# Minibinder variants against a stress-response A/B barrel protein

The target was a stress-response A/B barrel domain-containing protein from Mortierellaceae.

Target sequence: MAFIHIILLKFKESVTEQDAQEILRNLANIKNTLPGVIESVQLGVNFNHRSKGFTHGFTMVFKDRSALDTYIKAPEHVNVAKQYVHPNMEDILAFDYETADFSAPTL

Starting binder sequence: QSEFPEVSLKDLSPEEAEEFKRLFRKIIPDFPGDEDDDVYVVRYYLIEFAGYDIASEDLSEEEVERLKELAEKAYEKAKEKLR

Modelled complex:
């Protein structure tokens, strides 16, 4: 089972796309500065008009709950969130779940 | 408009703000900051920690409840300013 951490971001009007890309690069780099914790990370710019105004986002995959908890408390994550995300965000949506096998028959 | 307005420790009494920082530092010892950190620390807690039950590993049940109470108080005061 894996733990999926999805974040959608809406930035303040003053944030340019160049600024937003720098924010996303620093978020992506956490995988490198905190090795062995994040299984995968994918980040991008939204192209769907039905987005409720969220323009950017990312998905992180963790192998277990302990890895997710390590990430949340890690200085590598805390410093990026504090320096890049929180000063520039207008709104954020967090959507987290543990994967389950919905394709497997039970009987 | 925003579900997460800027929430400041300055929306609490000085005693309550110090209590929030003391409790939060049990979770993240190196999150003490300048005044700028004080502006974001409550919102940071609400977004990054409150939904994960991580605080319960570092705090007593009473301390978790108190931290949540202080965060909610600051949040409600911030929302009232936007009205």
């Amino acid at each position: 089972m894996a733990f999926i951490h999805i974040i959608l971001l809406k930035f303040k009007e003053s944030v340019t796309e160049q600024d937003a890309q720098e924010i996303l690069r620093n978020l992506a780099n956490i995988k490198n500065t905190l090795p062995g914790v994040i299984e995968s990370v994918q980040l991008g710019v939204n192209f769907n008009h039905r987005s409720k105004g969220f323009t950017h986002g990312f998905t992180m995959v963790f192998k277990d709950r302990s890895a997710l908890d390590t990430y949340i408390k890690a200085p590598e994550h805390v410093n990026v969130a504090k320096q890049y995300v929180h000063p520039n965000m207008e709104d954020i949506l967090a959507f987290d779940y543990e994967t389950a096998d919905f394709s497997a028959p039970t009987l | 408009q925003s579900e997460f307005p800027e929430v400041s420790l300055k929306d609490l009494s000085p005693e309550e703000a110090e209590e929030f920082k003391r409790l939060f530092r049990k979770i993240i010892p190196d999150f003490p900051g300048d005044e700028d950190d004080d502006v974001y620390v409550v919102r940071y807690y609400l977004i990054e920690f409150a939904g994960y039950d991580i605080a319960s590993e570092d705090l007593s049940e009473e301390e978790v409840e108190r931290l949540k109470e202080l965060a909610e108080k600051a949040y409600e005061k911030a929302k009232e300013k936007l009205r």

All structures and outcomes described here were predicted computationally, and none was tested by experiment.

## 1. Asp37His

The first candidate altered Asp37, a binder loop residue that formed a salt bridge with target Lys82. Predicted affinity was lower than for the starting design, which remained the incumbent. No reliable binding pose emerged, possibly because a mostly neutral histidine could not replace the attraction between carboxylate and lysine.

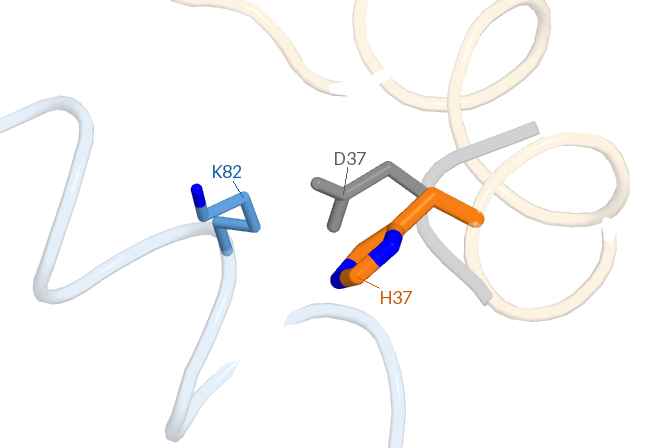
Binder mutation Asp37His near target Lys82, with the old side chain in gray, the new one in orange and the target in blue. Only one of the repeated predictions is pictured each time, with dashes for its possible hydrogen bonds; some don't hold up in repeat predictions, and the text doesn't count them.

## 2. Glu48Arg

Glu48, in the binder's second helix, hydrogen-bonded to target His77 and His86. With Glu48Arg in place, the binder was predicted to underperform the incumbent by a wide margin, and its placement became uncertain. Arginine is longer than glutamate and donates hydrogen bonds rather than accepting them, which probably suited the histidine pair poorly.

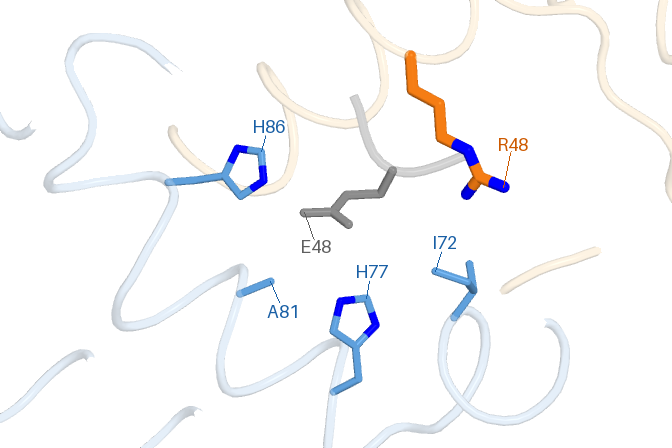
Glu48Arg overlaid on the earlier pose, with target Ile72, His77, Ala81 and His86.

## 3. Glu3His/Arg43Tyr

Binder loop residue Glu3 lay near the like-charged target Asp91, while Arg43, in the binder's second helix, hydrogen-bonded to the backbone of target His86. For this candidate, the modelled strength of binding shrank. The complex was too uncertain to assign contacts. Losing the arginine's hydrogen bond may have outweighed any relief of repulsion, but the two effects could not be separated.

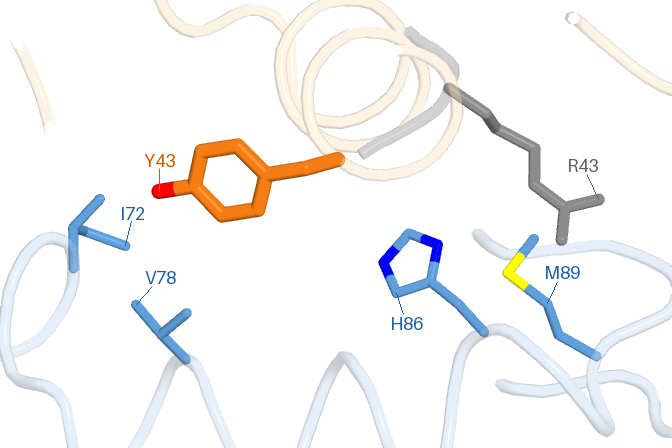
Arg43Tyr overlaid on the earlier pose, with target Ile72, Val78, His86 and Met89.

## 4. Asp37Thr

Threonine replaced binder Asp37, the loop partner of target Lys82. The change was predicted to hurt binding and left no dependable pose. Threonine is small and polar but uncharged, so weaker attraction to the lysine was a plausible cause.

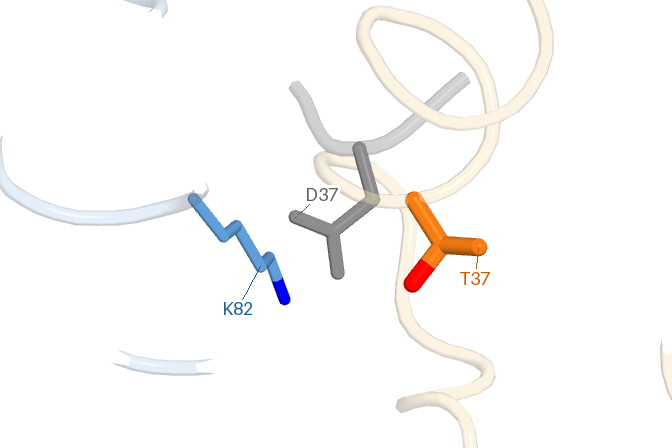
Asp37Thr beside target Lys82.

## 5. Asp37Gln

The same binder aspartate, still paired with target Lys82 in the incumbent, was changed to glutamine. Modelled engagement with the target likely faded, and the binding geometry was unresolved. Three dissimilar replacements had now fared worse, suggesting that aspartate's charge, or its influence on loop shape, mattered in this design.

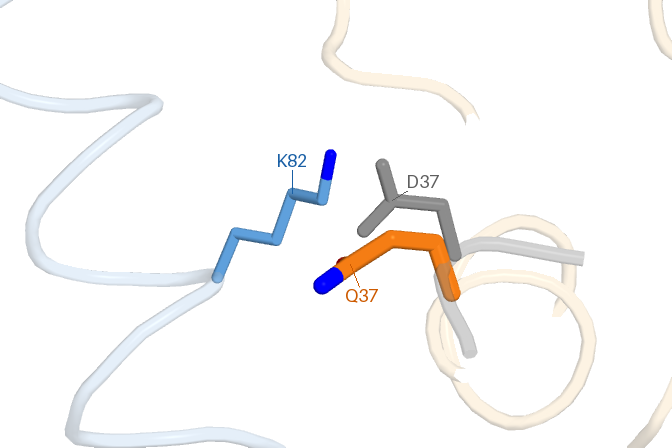
Asp37Gln beside target Lys82.

## 6. Ile54Leu

Binder loop residue Ile54 rested against target Asp69, Ile72 and Lys73. The prediction placed Ile54Leu about level with the incumbent, which was retained. Leucine still reached target Asp69 and Ile72 but not Lys73, and its similar size and hydrophobicity probably explained the tolerance. Binder Asp37 also lost its salt bridge to target Lys82, so that bridge alone may not explain the results at position 37.

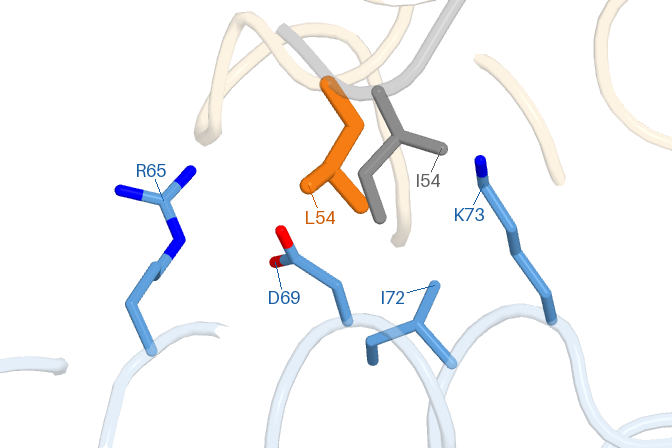
Ile54Leu with target Arg65, Asp69, Ile72 and Lys73.

## 7. Tyr44Arg

Tyr44, in the binder's second helix, lay against Val78, Ala81 and His86 on a helical face of the target. Predicted affinity for Tyr44Arg was far lower than for the incumbent, with no trustworthy pose. A flexible, charged side chain was probably a poor substitute for an aromatic ring on this largely nonpolar patch.

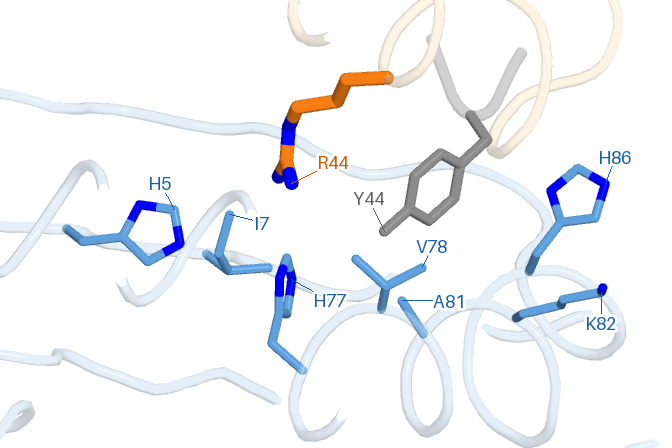
Tyr44Arg with target residues including His77, Val78, Ala81, Lys82 and His86.

## 8. Ile47Val/Phe49Trp

Both mutations fell in the binder's second helix, where Ile47 contacted target His86, Met89 and Ile92, and binder Phe49 contacted target Ile72. With the pair in place, the binder underperformed the incumbent in the prediction and could not be positioned reliably. Valine may have left a gap, or tryptophan may have crowded the interface, but neither was tested alone.

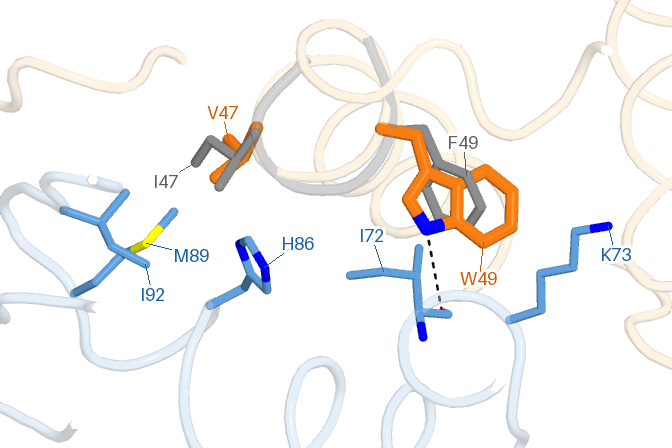
Ile47Val/Phe49Trp with target Ile72, Lys73, His86, Met89 and Ile92.

## 9. Tyr44Asn

Asparagine replaced binder Tyr44, whose ring covered target Val78, Ala81 and His86. Computed binding strength shrank sharply, and no clear pose remained. Neither a short polar residue nor a long charged one had substituted for tyrosine, pointing to a need for its broad packing surface.

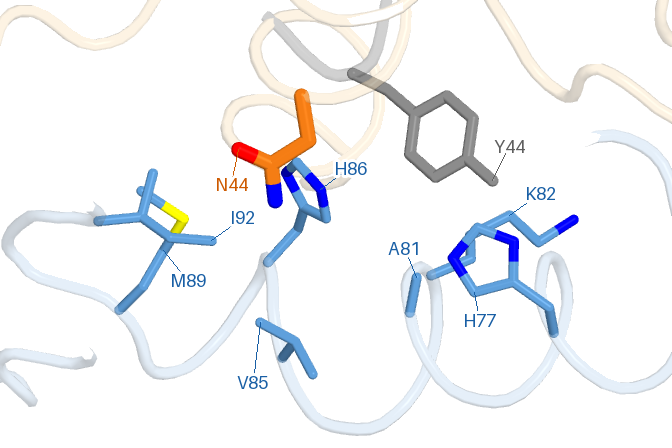
Tyr44Asn overlaid on the earlier pose, with target residues including His77, Ala81, Lys82 and His86.

## 10. Phe49Ile

Binder Phe49, which leaned on target Ile72, was changed to isoleucine. The mutation was predicted to help binding, and this candidate became the incumbent. Isoleucine only grazed target Ile72, but binder Tyr40 gained a hydrogen bond to target His86, and binder Glu3 came against target Asp91. The smaller side chain may have let the helix settle more favorably.

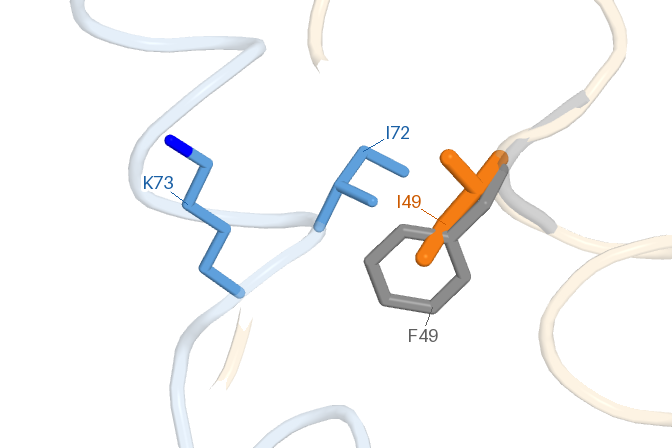
Phe49Ile with target Ile72 and Lys73.

## 11. Glu3Arg

In the new incumbent, binder Glu3 formed a salt bridge with target Lys10 but also pressed against the negatively charged target Asp91. With Glu3Arg, modelled engagement likely intensified, and the mutation was carried forward alongside Phe49Ile.

The arginine lay along target Glu90 and formed a salt bridge with it. Binder Ser2 gained a hydrogen bond to target Asp91 and binder Phe31 met target Lys82, while binder Tyr40 lost contact with target His86. A positive charge probably complemented the two adjacent acids on this target strand.

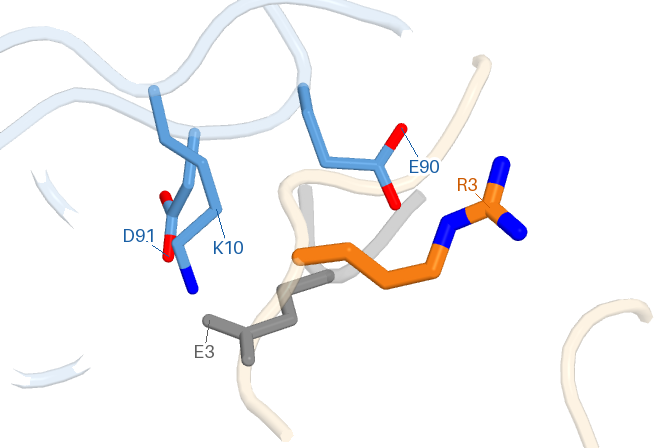
Glu3Arg with target Lys10, Glu90 and Asp91.

## 12. Ile49Tyr

Binder Ile49, only lightly in contact with target Ile72, was changed to tyrosine. The prediction placed this candidate far below the incumbent. The ring did pack against target Ile72, but binder Tyr44 lost its hydrogen bonds to target His77 and the Ile72 backbone, and binder Glu6 lost its salt bridge to target Lys12. Aromatic bulk here appeared to cost more valuable contacts elsewhere, consistent with the phenylalanine and tryptophan results.

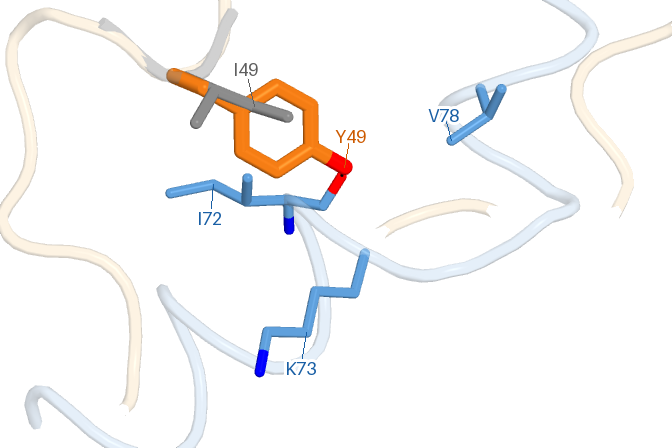
Ile49Tyr with target Ile72, Lys73 and Val78.

## 13. Ile28Ala

Binder loop residue Ile28 brushed target Ile72 and Val78. Predicted affinity for Ile28Ala was lower than for the incumbent, and alanine made no stable target contact. Binder Phe31 and Pro32 lost contacts with target Lys82, and binder Glu48 lost its hydrogen bond to target His77. New contacts with target Lys73, Pro75 and His86 evidently did not compensate. The isoleucine may have helped hold the loop in position.

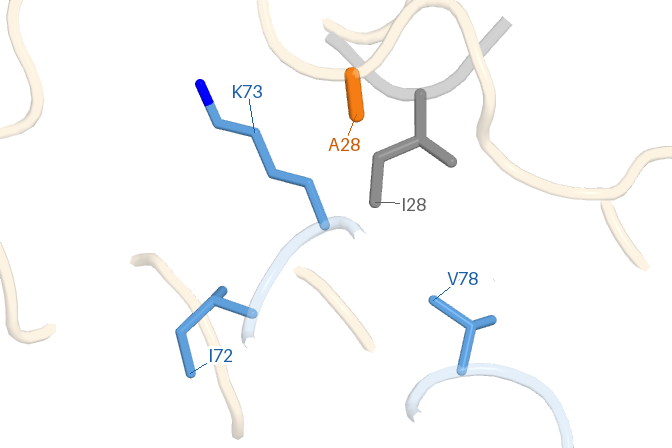
Ile28Ala with target Ile72, Lys73 and Val78.

## 14. Tyr40Asp/Ala55Pro

Tyr40, in the binder's second helix, rested on target Lys82 and Pro87, while binder loop residue Ala55 had no persistent target contact. With both mutations in place, the binder was predicted to outperform the incumbent and replaced it.

Binder Asp40 stayed against target Lys82 and added a salt bridge to it. Binder Pro55 made no steady contact, but nearby Tyr52 gained packing with target Leu68, and binder Ile54 withdrew from target Asp69, Ile72 and Lys73. The new charge pair, a stiffer loop or both could have produced the gain.

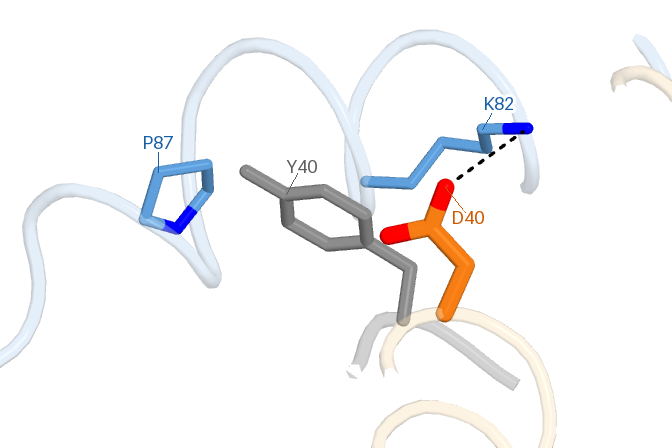
Tyr40Asp with target Lys82 and Pro87.

## 15. Pro32Ser

Binder loop residue Pro32 sat against target Val78, and its backbone hydrogen-bonded to target Lys82. For Pro32Ser, expected binding strength shrank greatly, and the pose became indeterminate. Serine can offer the same backbone carbonyl, so the loss probably reflected proline's nonpolar ring or its restraint of the loop.

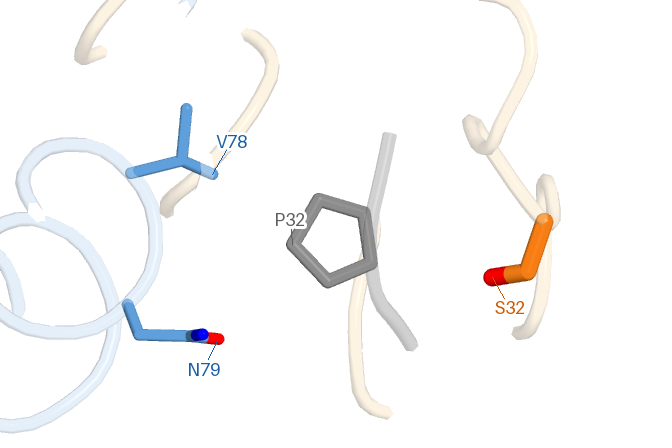
Pro32Ser overlaid on the earlier pose, with target Val78 and Asn79.

## 16. Arg43Tyr

Binder Arg43, which now lay against target His86, was changed to tyrosine on its own. The change was predicted to hurt binding severely, leaving no credible pose. The ring may have fitted poorly where a flexible chain had been, which would also be consistent with the Glu3His/Arg43Tyr result.

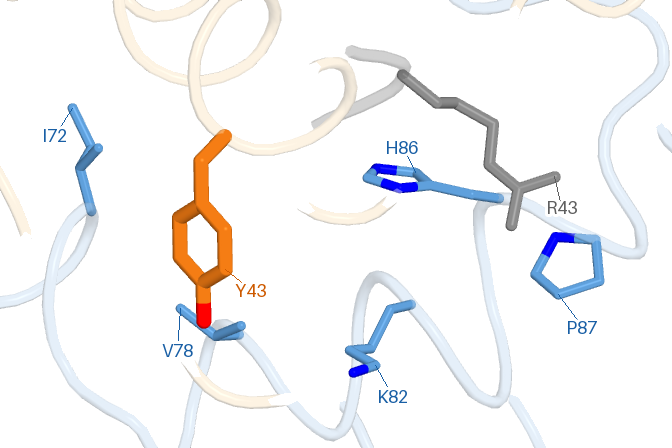
Arg43Tyr overlaid on the earlier pose, with target residues including Lys82, His86 and Pro87.

## 17. Arg43Phe

Phenylalanine replaced the same binder arginine beside target His86. Modelled engagement likely faded to far below the incumbent's, again without a well-defined complex. Since both aromatic residues fared badly, the tyrosine hydroxyl was unlikely to be the cause. Arginine's charge, reach or flexibility probably mattered, although the contacts did not show which.

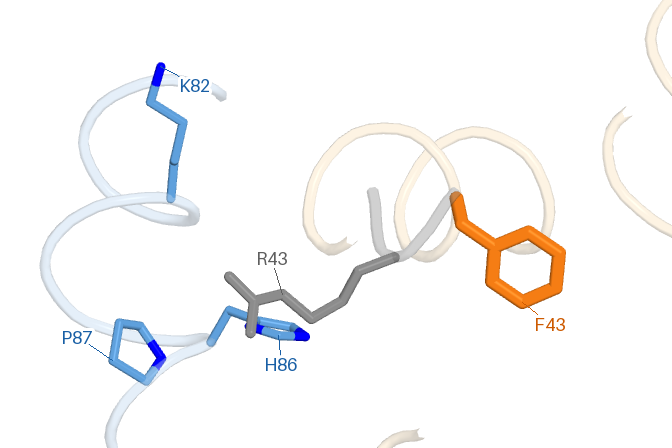
Arg43Phe with target Lys82, His86 and Pro87.

## Final design and target preferences

The best design carried Glu3Arg/Tyr40Asp/Phe49Ile/Ala55Pro. Its predicted binding was far better than that of the starting design, and its interface was modelled with confidence.

Final binder sequence: QSRFPEVSLKDLSPEEAEEFKRLFRKIIPDFPGDEDDDVDVVRYYLIEIAGYDIPSEDLSEEEVERLKELAEKAYEKAKEKLR

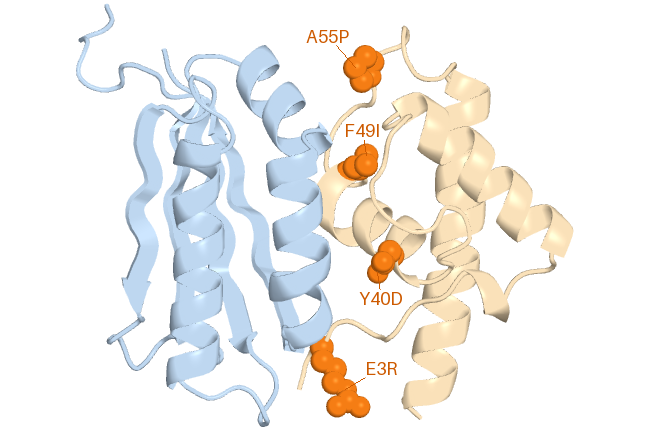
The whole final complex, with the target in pale blue, the binder in pale orange and side chains that differ from the start as orange spheres.

The predictions favored an interface centered on the binder's second helix. Aromatic Tyr44 covered target His77, Val78, Ala81 and His86 and hydrogen-bonded to His77 and the Ile72 backbone. Acidic Glu48 and long, basic Arg43 of the binder also met target His86. Hydrophobic binder Ile47 extended the packing to target Met89 and Ile92, though it was never varied alone. Binder position 49 did best with an aliphatic residue that made little contact.

Around this core, the predictions favored complementary charges: binder Arg3 by target Glu90 and Asp91, and an acid facing target Lys82, supplied initially by binder Asp37 and finally by Asp40, which was tested only with Ala55Pro. They also favored keeping nonpolar Ile28 and Pro32 in the binder loop. Binder Tyr52 hydrogen-bonded to target His5 and Asp96, and binder Glu6 and Asp58 paired with target Lys12 and Lys73, respectively, but these positions were not varied.

By the same predictions, the binder changes to avoid were aromatic rings at 43 or 49, loss of the ring at 44, charge reversal at 48, neutral replacements at 37, and smaller or more flexible residues at 28 and 32.